# Reading a nanobody interface with a DUF6881 protein

The target, a DUF6881 domain-containing protein from Aeromicrobium choanae: MRHLQVRWSHGSTDHQVMLYSEIDNDGYEIRKVDEYANGRLDLAGEGIETGSTGLGTERIPPMEEINVDPQSRAAPLDPVEFEQIWDRAKAWFDLP

The starting nanobody: EVQLVESGGGLVQAGGSLRLSCVASGITIGNRRMAWYRQPPGNERDWVATISGDSTYYADSVKGRFTVSRDNAKNTLYLQMNSLEPEDTATYYCWDGRNWIWGQGTLVTVSS

The predicted pose of the binder on its target:
């Protein structure tokens, strides 16, 4: 298991999205949270999808490939931090 | 295998219009976050427009001239480009935000 955070920027903080991913040992995304500039959250995983957020279906590329785009900045994410973000997203939707 | 295939690029005079298409396979476009980027010759790839759910967003340089849309029956993303300027000359790329996958690009050249 590994966790990834990606800042996806478009030259403006008004459109910034933070993406938080849990990736299995085969390189597939199994949980995701999107955090929008206004603080709104969406999630996917564990049989749940909210808004326009959904899991990738291809192996997630290495951070080096993600970071080729100057609008994207990928970094490792602590598993405990991911779990806190996941719980926050579930609370946003009043999920158990 | 997810693939994105852009088409509709070409040579056009300033003030003209083009419509770009991006046909997806291996995914259903649905309501997912997708975007158009462009890479002017000798420059970095720039963000152009995003569609996510029912929302659309545009770079300041293209607002009012470009419109992103999708047709889910055809599994296709579109970029309508009007009032084209020489500065719009670039290779245009379709992007899938869930898989971090790019198309191969389609070249748009706007002449004076």
């Amino acid at each position: 298991m590994r966790h990834l955070q990606v800042r996806w920027s478009h030259g403006s903080t008004d459109h910034q999205v933070m993406l938080y991913s849990e990736i299995d040992n085969d390189g597939y995304e199994i949980r995701k949270v999107d955090e929008y500039a206004n603080g709104r959250l969406d999630l996917a995983g564990e049989g749940i999808e909210t808004g326009s957020t959904g899991l990738g279906t291809e192996r997630i590329p290495p951070m080096e490939e993600i970071n080729v785009d100057p609008q994207s900045r990928a970094a490792p994410l602590d598993p405990v931090e991911f779990e806190q973000i996941w719980d926050r997203a579930k609370a946003w939707f009043d999920l158990p | 295998e997810v693939q994105l295939v852009e088409s509709g690029g070409g040579l056009v005079q300033a003030g003209g219009s083009l419509r770009l298409s991006c046909v997806a396979s291996g995914i259903t476009i649905g309501n997912r976050r997708m975007a158009w980027y462009r890479q002017p010759p000798g420059n970095e790839r720039d963000w152009v427009a995003t569609i996510s759910g029912d929302s659309t967003y545009y770079a300041d340089s293209v607002k009012g001239r470009f419109t992103v849309s999708r047709d889910n029956a055809k599994n296709t993303l579109y970029l309508q480009m009007n009032s084209l300027e020489p500065e719009d000359t670039a290779t245009y790329y379709c992007w899938d935000g869930r898989n971090w996958i790019w198309g191969q690009g389609t070249l748009v050249t706007v002449s004076s």

The site combines a strand surface around the target's W8, loops carrying H10 and H15, a glycine-rich stretch from G51 to E58, and a hydrophobic patch near I66. The nanobody meets it with all three CDRs and several framework residues. Numbering is sequential along each chain, with no antibody scheme applied.

All structures and binding effects here are model predictions, and experiments might show something different. Each candidate is compared with the parent sequence, the best design up to that point.

## CDR1 and CDR3 along the glycine-rich loop

The first candidate, R32L in CDR1, is predicted to bind much more weakly. Arginine and leucine both only graze the target's S52. Nearby, the binder's R98 trades a hydrogen bond to the S52 backbone for contact with the target's L55 and G56, and the binder's N99 gains a hydrogen bond to T57. This mixed exchange does not readily explain so large a drop. R32 stays.

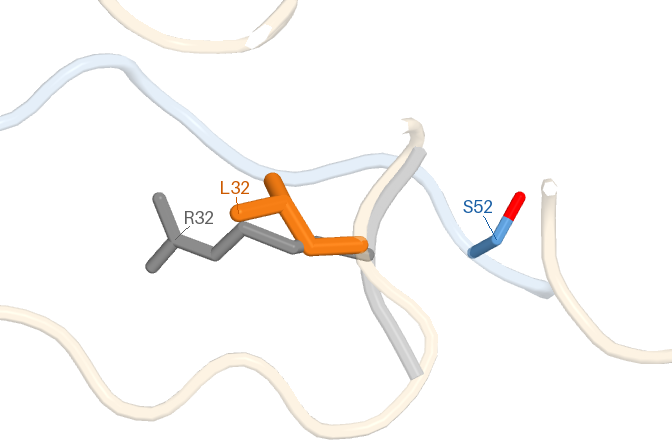
R32L beside the target's S52, with the old side chain in gray, the new one in orange and target residues in blue. Each close-up shows one of several predicted models, with close polar atoms joined by dashes; the text follows the consensus of the predictions, so the two can differ.

N99D, in CDR3, is predicted to weaken binding sharply. The original asparagine lies against the target's E58 and hydrogen-bonds to the backbone of T57 and E58, whereas the mutant cannot be placed reliably on the target. Aspartate has nearly the same shape, but it lacks the amide hydrogen-bond donor and brings a negative charge toward a glutamate. Either could be costly.

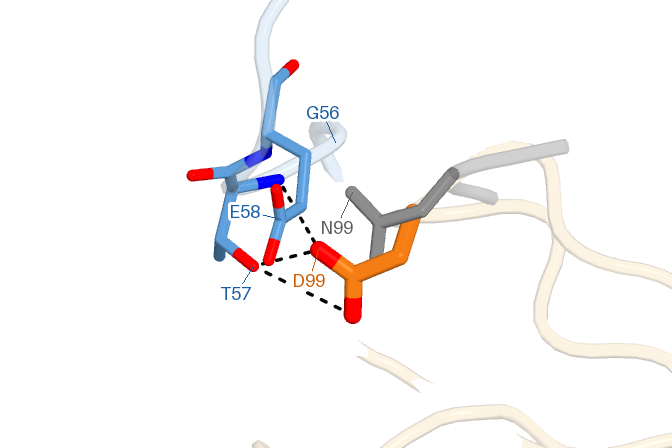
N99D with the target's G56, T57 and E58.

## The base of CDR1

With A35W, the nanobody is expected to be a far weaker binder. A35 has no consistent contact with the target, and the tryptophan version yields no trustworthy complex. The alanine may matter structurally, with too little room around it for a large ring.

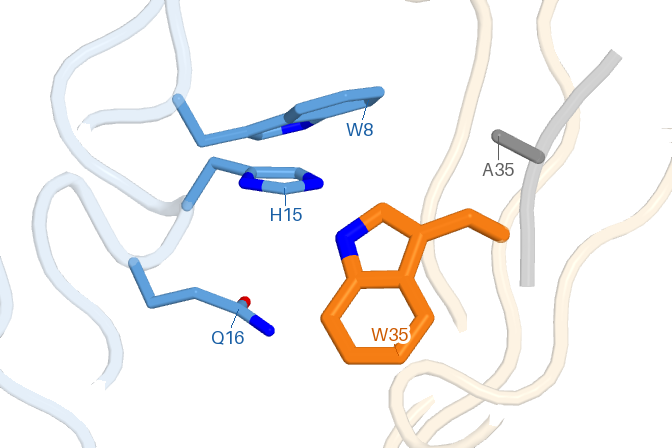
A35W with the target's W8, H15 and Q16.

A35P is also predicted to bind far more weakly, again without a dependable binding geometry. Proline is compact, but it restricts the backbone and removes a backbone hydrogen-bond donor. Both mutations plausibly disturb the nanobody's own structure, so alanine is kept.

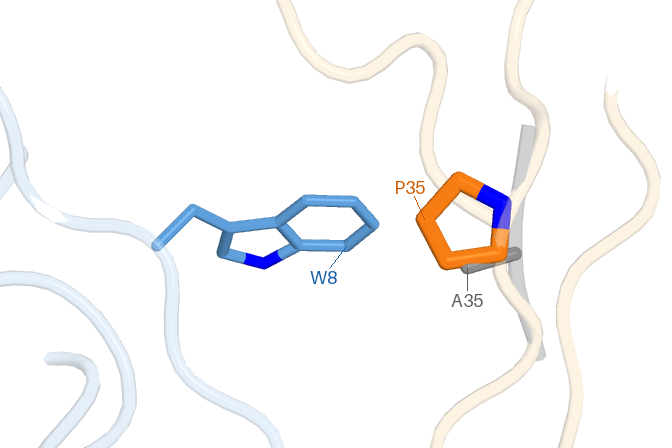
A35P, laid onto the parent's pose, with the target's W8.

## CDR2 near W8 and G51

T50I is predicted to strengthen binding. The binder's threonine rests against the target's W8, and isoleucine keeps that contact while also reaching H10. Elsewhere, the framework's D46 gains a hydrogen bond to the target's Q71. Isoleucine is branched like threonine but larger and nonpolar, which probably suits these aromatic rings. This candidate becomes the parent sequence.

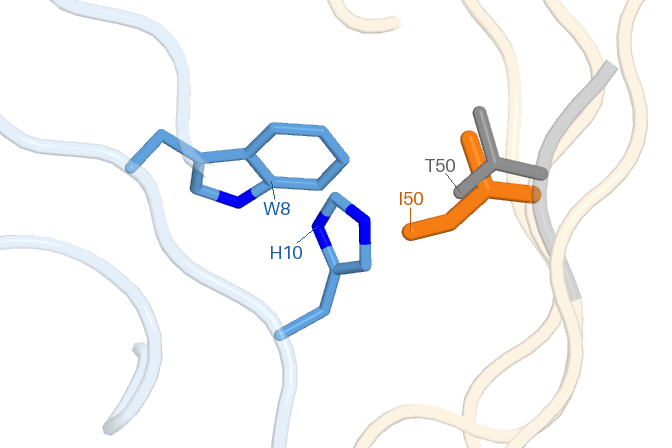
T50I with the target's W8 and H10.

For G53Q, the prediction is weaker binding. The binder's glycine only brushes the target's S52, while glutamine settles against G51. The added contact does not account for the loss, though this CDR2 turn may need glycine's backbone freedom. The parent keeps G53.

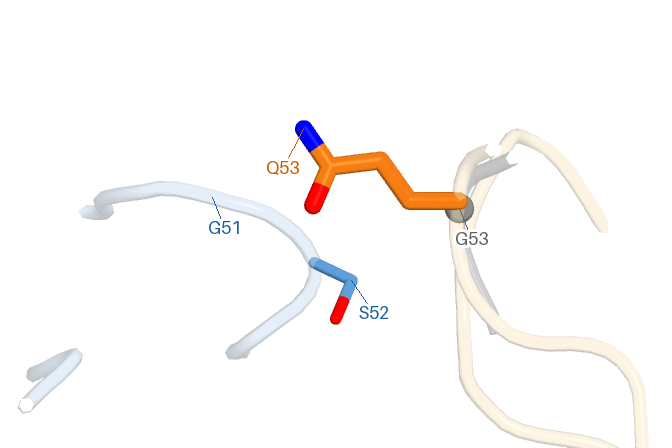
G53Q with the target's G51 and S52.

## CDR3 from E58 to the hydrophobic patch

N99F is expected to make a much weaker binder. In the parent, N99 touches the target's G56 and E58 and hydrogen-bonds to the backbone of T57 and E58. With phenylalanine, no convincing complex emerges. Taken with N99D, this suggests that the loop needs a small, neutral, polar partner here.

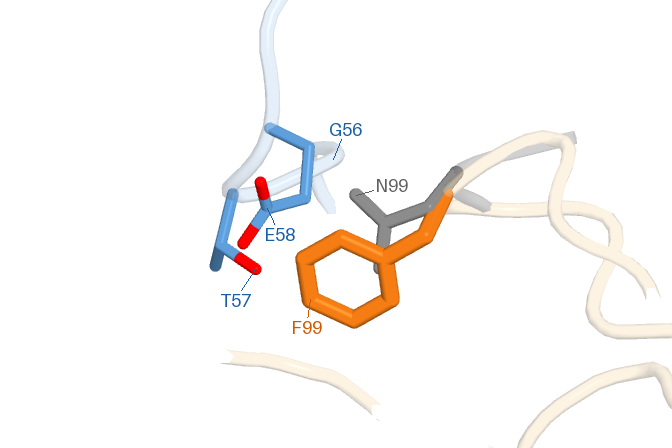
N99F, laid onto the parent's pose, with the target's G56, T57 and E58.

One position along, W100Y is predicted to bind more tightly. Tryptophan contacts the target's V6, L19, P61 and I66. Tyrosine gives up V6 and L19, keeps P61 and I66, and adds I60. The smaller aromatic ring may simply sit more comfortably on this part of the patch. Y100 joins I50 in the parent sequence.

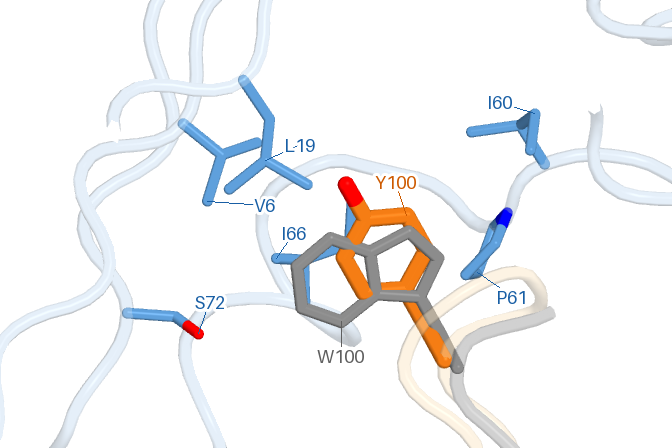
W100Y with the target's V6, L19, I60, P61, I66 and S72.

## Around the target's S52

N31S, in CDR1, is predicted to weaken binding. The asparagine hydrogen-bonds to the backbone of the target's G51 and leans on its S52, which serine only skims. The hydrogen bond between the binder's S52 and the target's S52 disappears too. Serine is polar, but apparently too short to stand in for the amide.

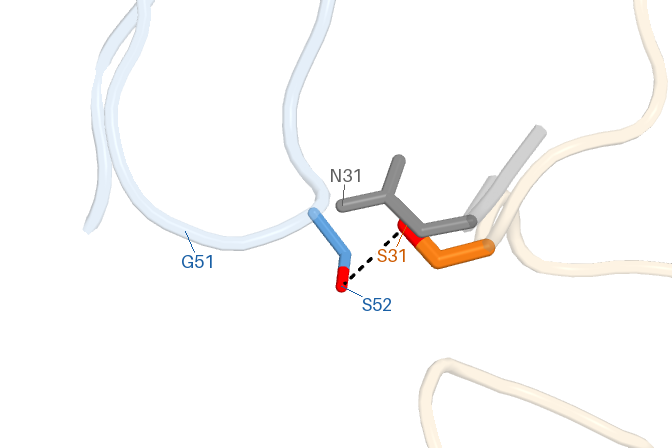
N31S with the target's G51 and S52.

The CDR2 candidate S52K is predicted to bind much more weakly. The binder's serine hydrogen-bonds to the target's S52, while the longer lysine reaches the target's Y36, touching it and hydrogen-bonding to it. This puts a positive charge close to the target's R40, and the binder's N31 loses its bond to G51. Repulsion and the broken polar links probably outweigh the new contact, and serine remains.

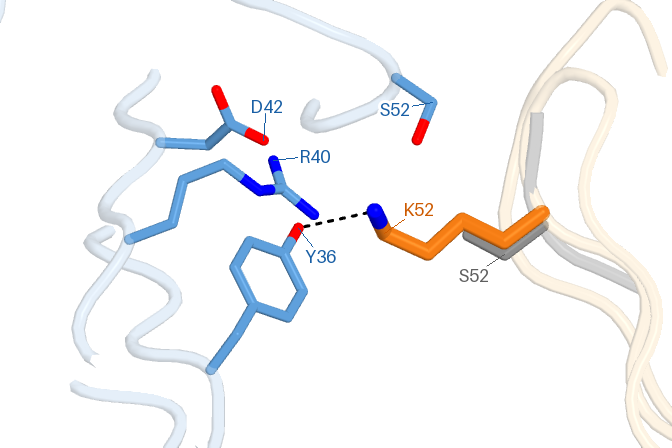
S52K with the target's Y36, R40, D42 and S52.

## CDR2 against the histidines

Y57R is expected to be a far weaker binder. The binder's tyrosine lies against the target's H15, while arginine touches and hydrogen-bonds to both H10 and H15. That looks like a richer interface, so the contacts alone do not explain the result. Perhaps an aromatic ring suits H15 better than a flexible, charged chain.

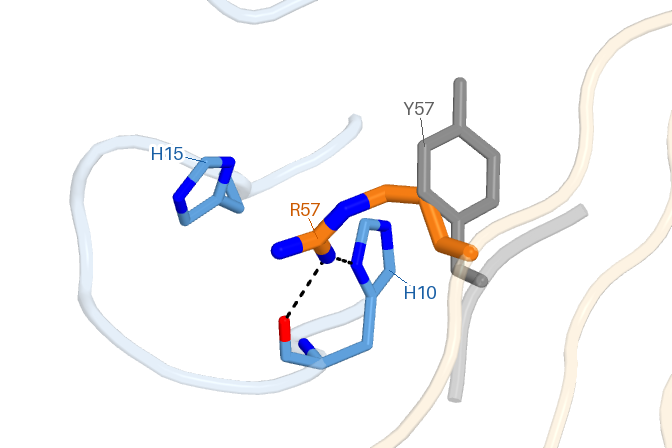
Y57R with the target's H10 and H15.

Y57I, too, is predicted to weaken binding greatly. Isoleucine contacts the target's H10, S12 and H15, and the binder's R33, E44 and I50 gain contacts with L19, P70 and H15, respectively. However, the binder's N31 loses its hydrogen bond to G51, and its Y37 leaves Q71. Such scattered changes suggest a shift of the whole nanobody. Neither replacement is aromatic, and Y57 stays.

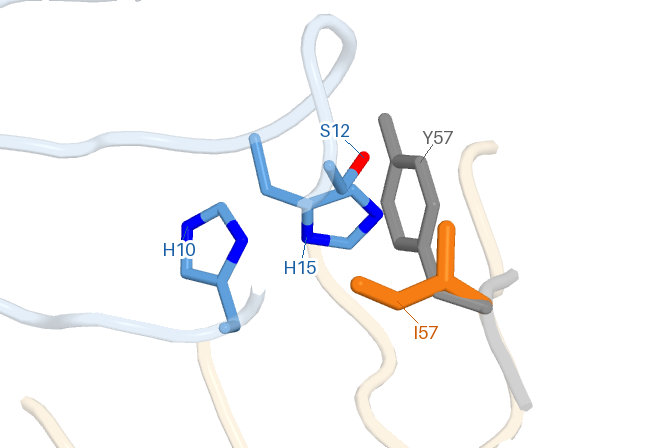
Y57I with the target's H10, S12 and H15.

## The contacts at G51 and E58

Back in CDR1, N31Y is predicted to bind far more weakly. Despite its size, tyrosine makes only glancing contact with the target's S52 and does not reproduce the hydrogen bond to G51. Both a smaller and a larger side chain miss that bond, which points to asparagine's particular reach and amide group.

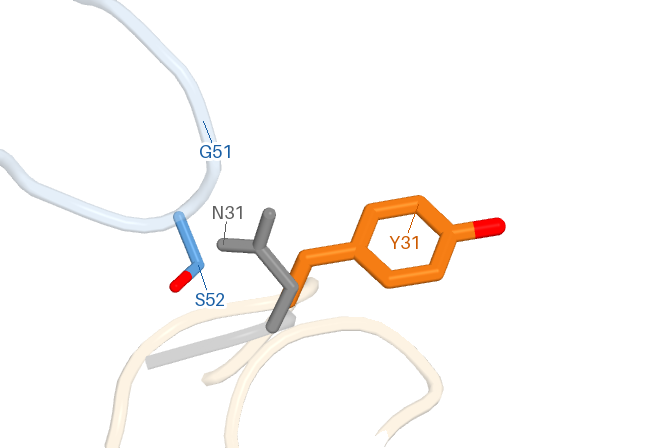
N31Y with the target's G51 and S52.

I101T, in CDR3, is predicted to leave binding about the same. Isoleucine touches the target's E58, while threonine has no lasting contact, and the binder's N99 also slips away from G56. These contacts seem to contribute little, and the parent is unchanged.

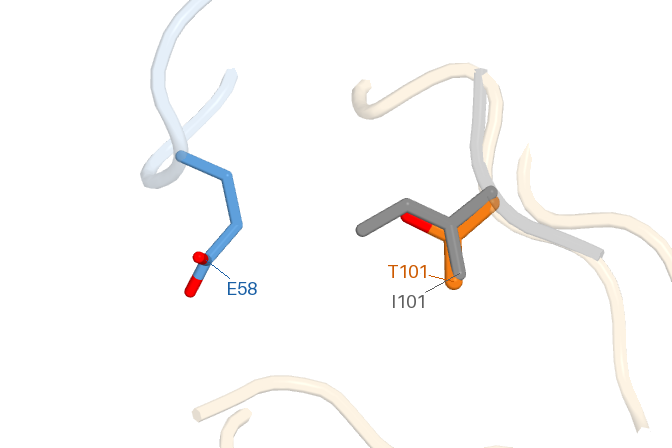
I101T with the target's E58.

With I101E, predicted binding again hardly moves. Glutamate likewise drops the contact with the target's E58. In contrast to position 99, a negative charge is tolerated here, perhaps because the side chain need not engage the target. With nothing gained, I101 is retained.

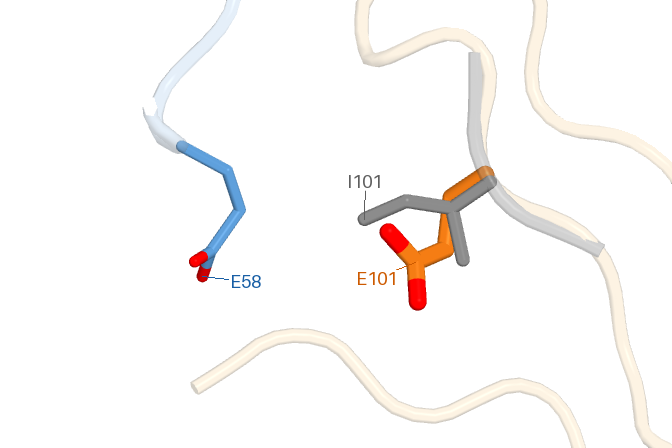
I101E with the target's E58.

## Aromatic and aliphatic side chains in CDR1 and CDR3

R32Y is expected to give a stronger binder. Where arginine only grazes the target's S52, tyrosine hydrogen-bonds to E49 and lies along E49, T53 and G54. The binder's I27 gains contact with the target's T57, and N99 gains a hydrogen bond to it, while R98 loses its bond to the S52 backbone.

Those changes at R98 and N99 also occur with R32L, so they are unlikely to separate the two outcomes. The likelier difference is tyrosine itself, with a flat ring to cover the loop and a hydroxyl for E49. Y32 enters the parent sequence.

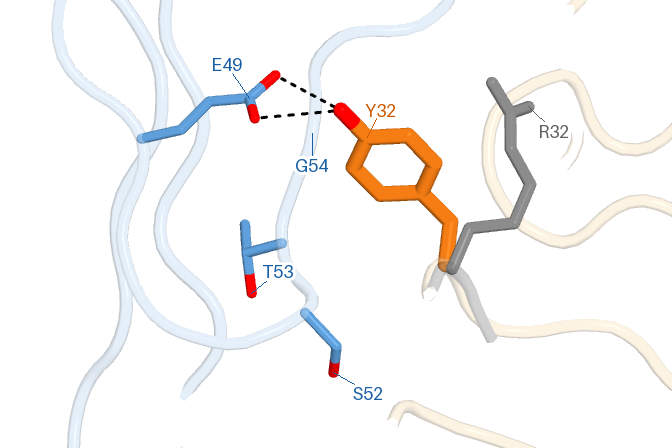
R32Y with the target's E49, S52, T53 and G54.

Y100L is predicted to weaken binding substantially. Tyrosine spans the target's I60, P61 and I66, but leucine holds only I66. The binder's N31 and G53 gain backbone hydrogen bonds to the target's S52, and its E44 reaches P70, yet N31 no longer nestles against S52 and I50 loses W8. Since tryptophan and tyrosine both fare better, the patch appears to need the breadth of an aromatic ring. Y100 is kept.

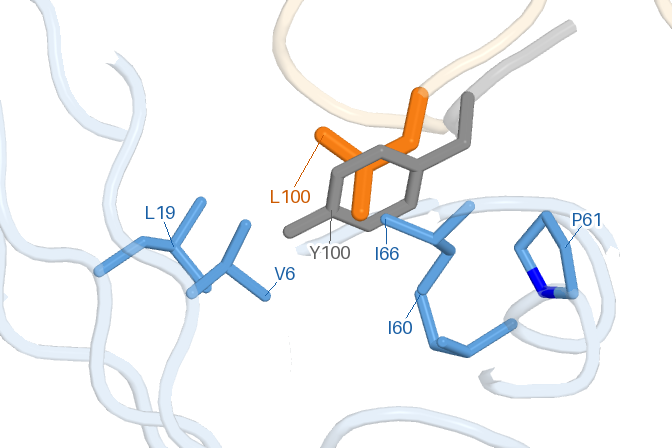
Y100L with the target's V6, L19, I60, P61 and I66.

## What this target wants from a binder

The best design carries R32Y/T50I/W100Y. It is predicted to bind much more tightly than the starting nanobody, and its interface is modelled with confidence.

Its sequence: EVQLVESGGGLVQAGGSLRLSCVASGITIGNYRMAWYRQPPGNERDWVAIISGDSTYYADSVKGRFTVSRDNAKNTLYLQMNSLEPEDTATYYCWDGRNYIWGQGTLVTVSS

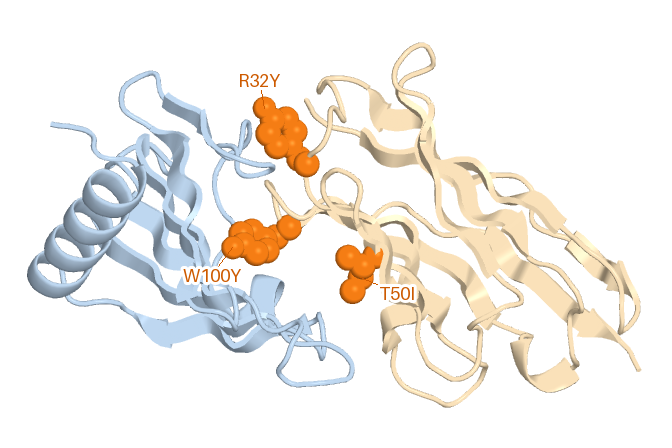
The final complex, with the target in pale blue, the binder in pale orange and the side chains that differ from the start as orange spheres.

On the target's ring-bearing and hydrophobic surfaces, the predictions favor well-fitted packing: the binder's I50 against W8 and H10, Y57 against H15, and Y100 across I60, P61 and I66. The binder's R33, Y37 and W95 also surround W8, although their importance is untested.

Along the glycine-rich loop, the predictions favor neutral side chains that can hydrogen-bond. These are the binder's N31 for the G51 backbone, S52 for the target's S52, N99 for the T57 and E58 backbone, and Y32 for E49. Position 101 tolerates polar and acidic replacements.

They argue against acid or bulk at binder position 99, a positive charge near the target's R40, non-aromatic side chains at 57 or 100, and leucine at 32. They also favor leaving the binder's A35 and G53 alone, even though neither makes much contact with the target.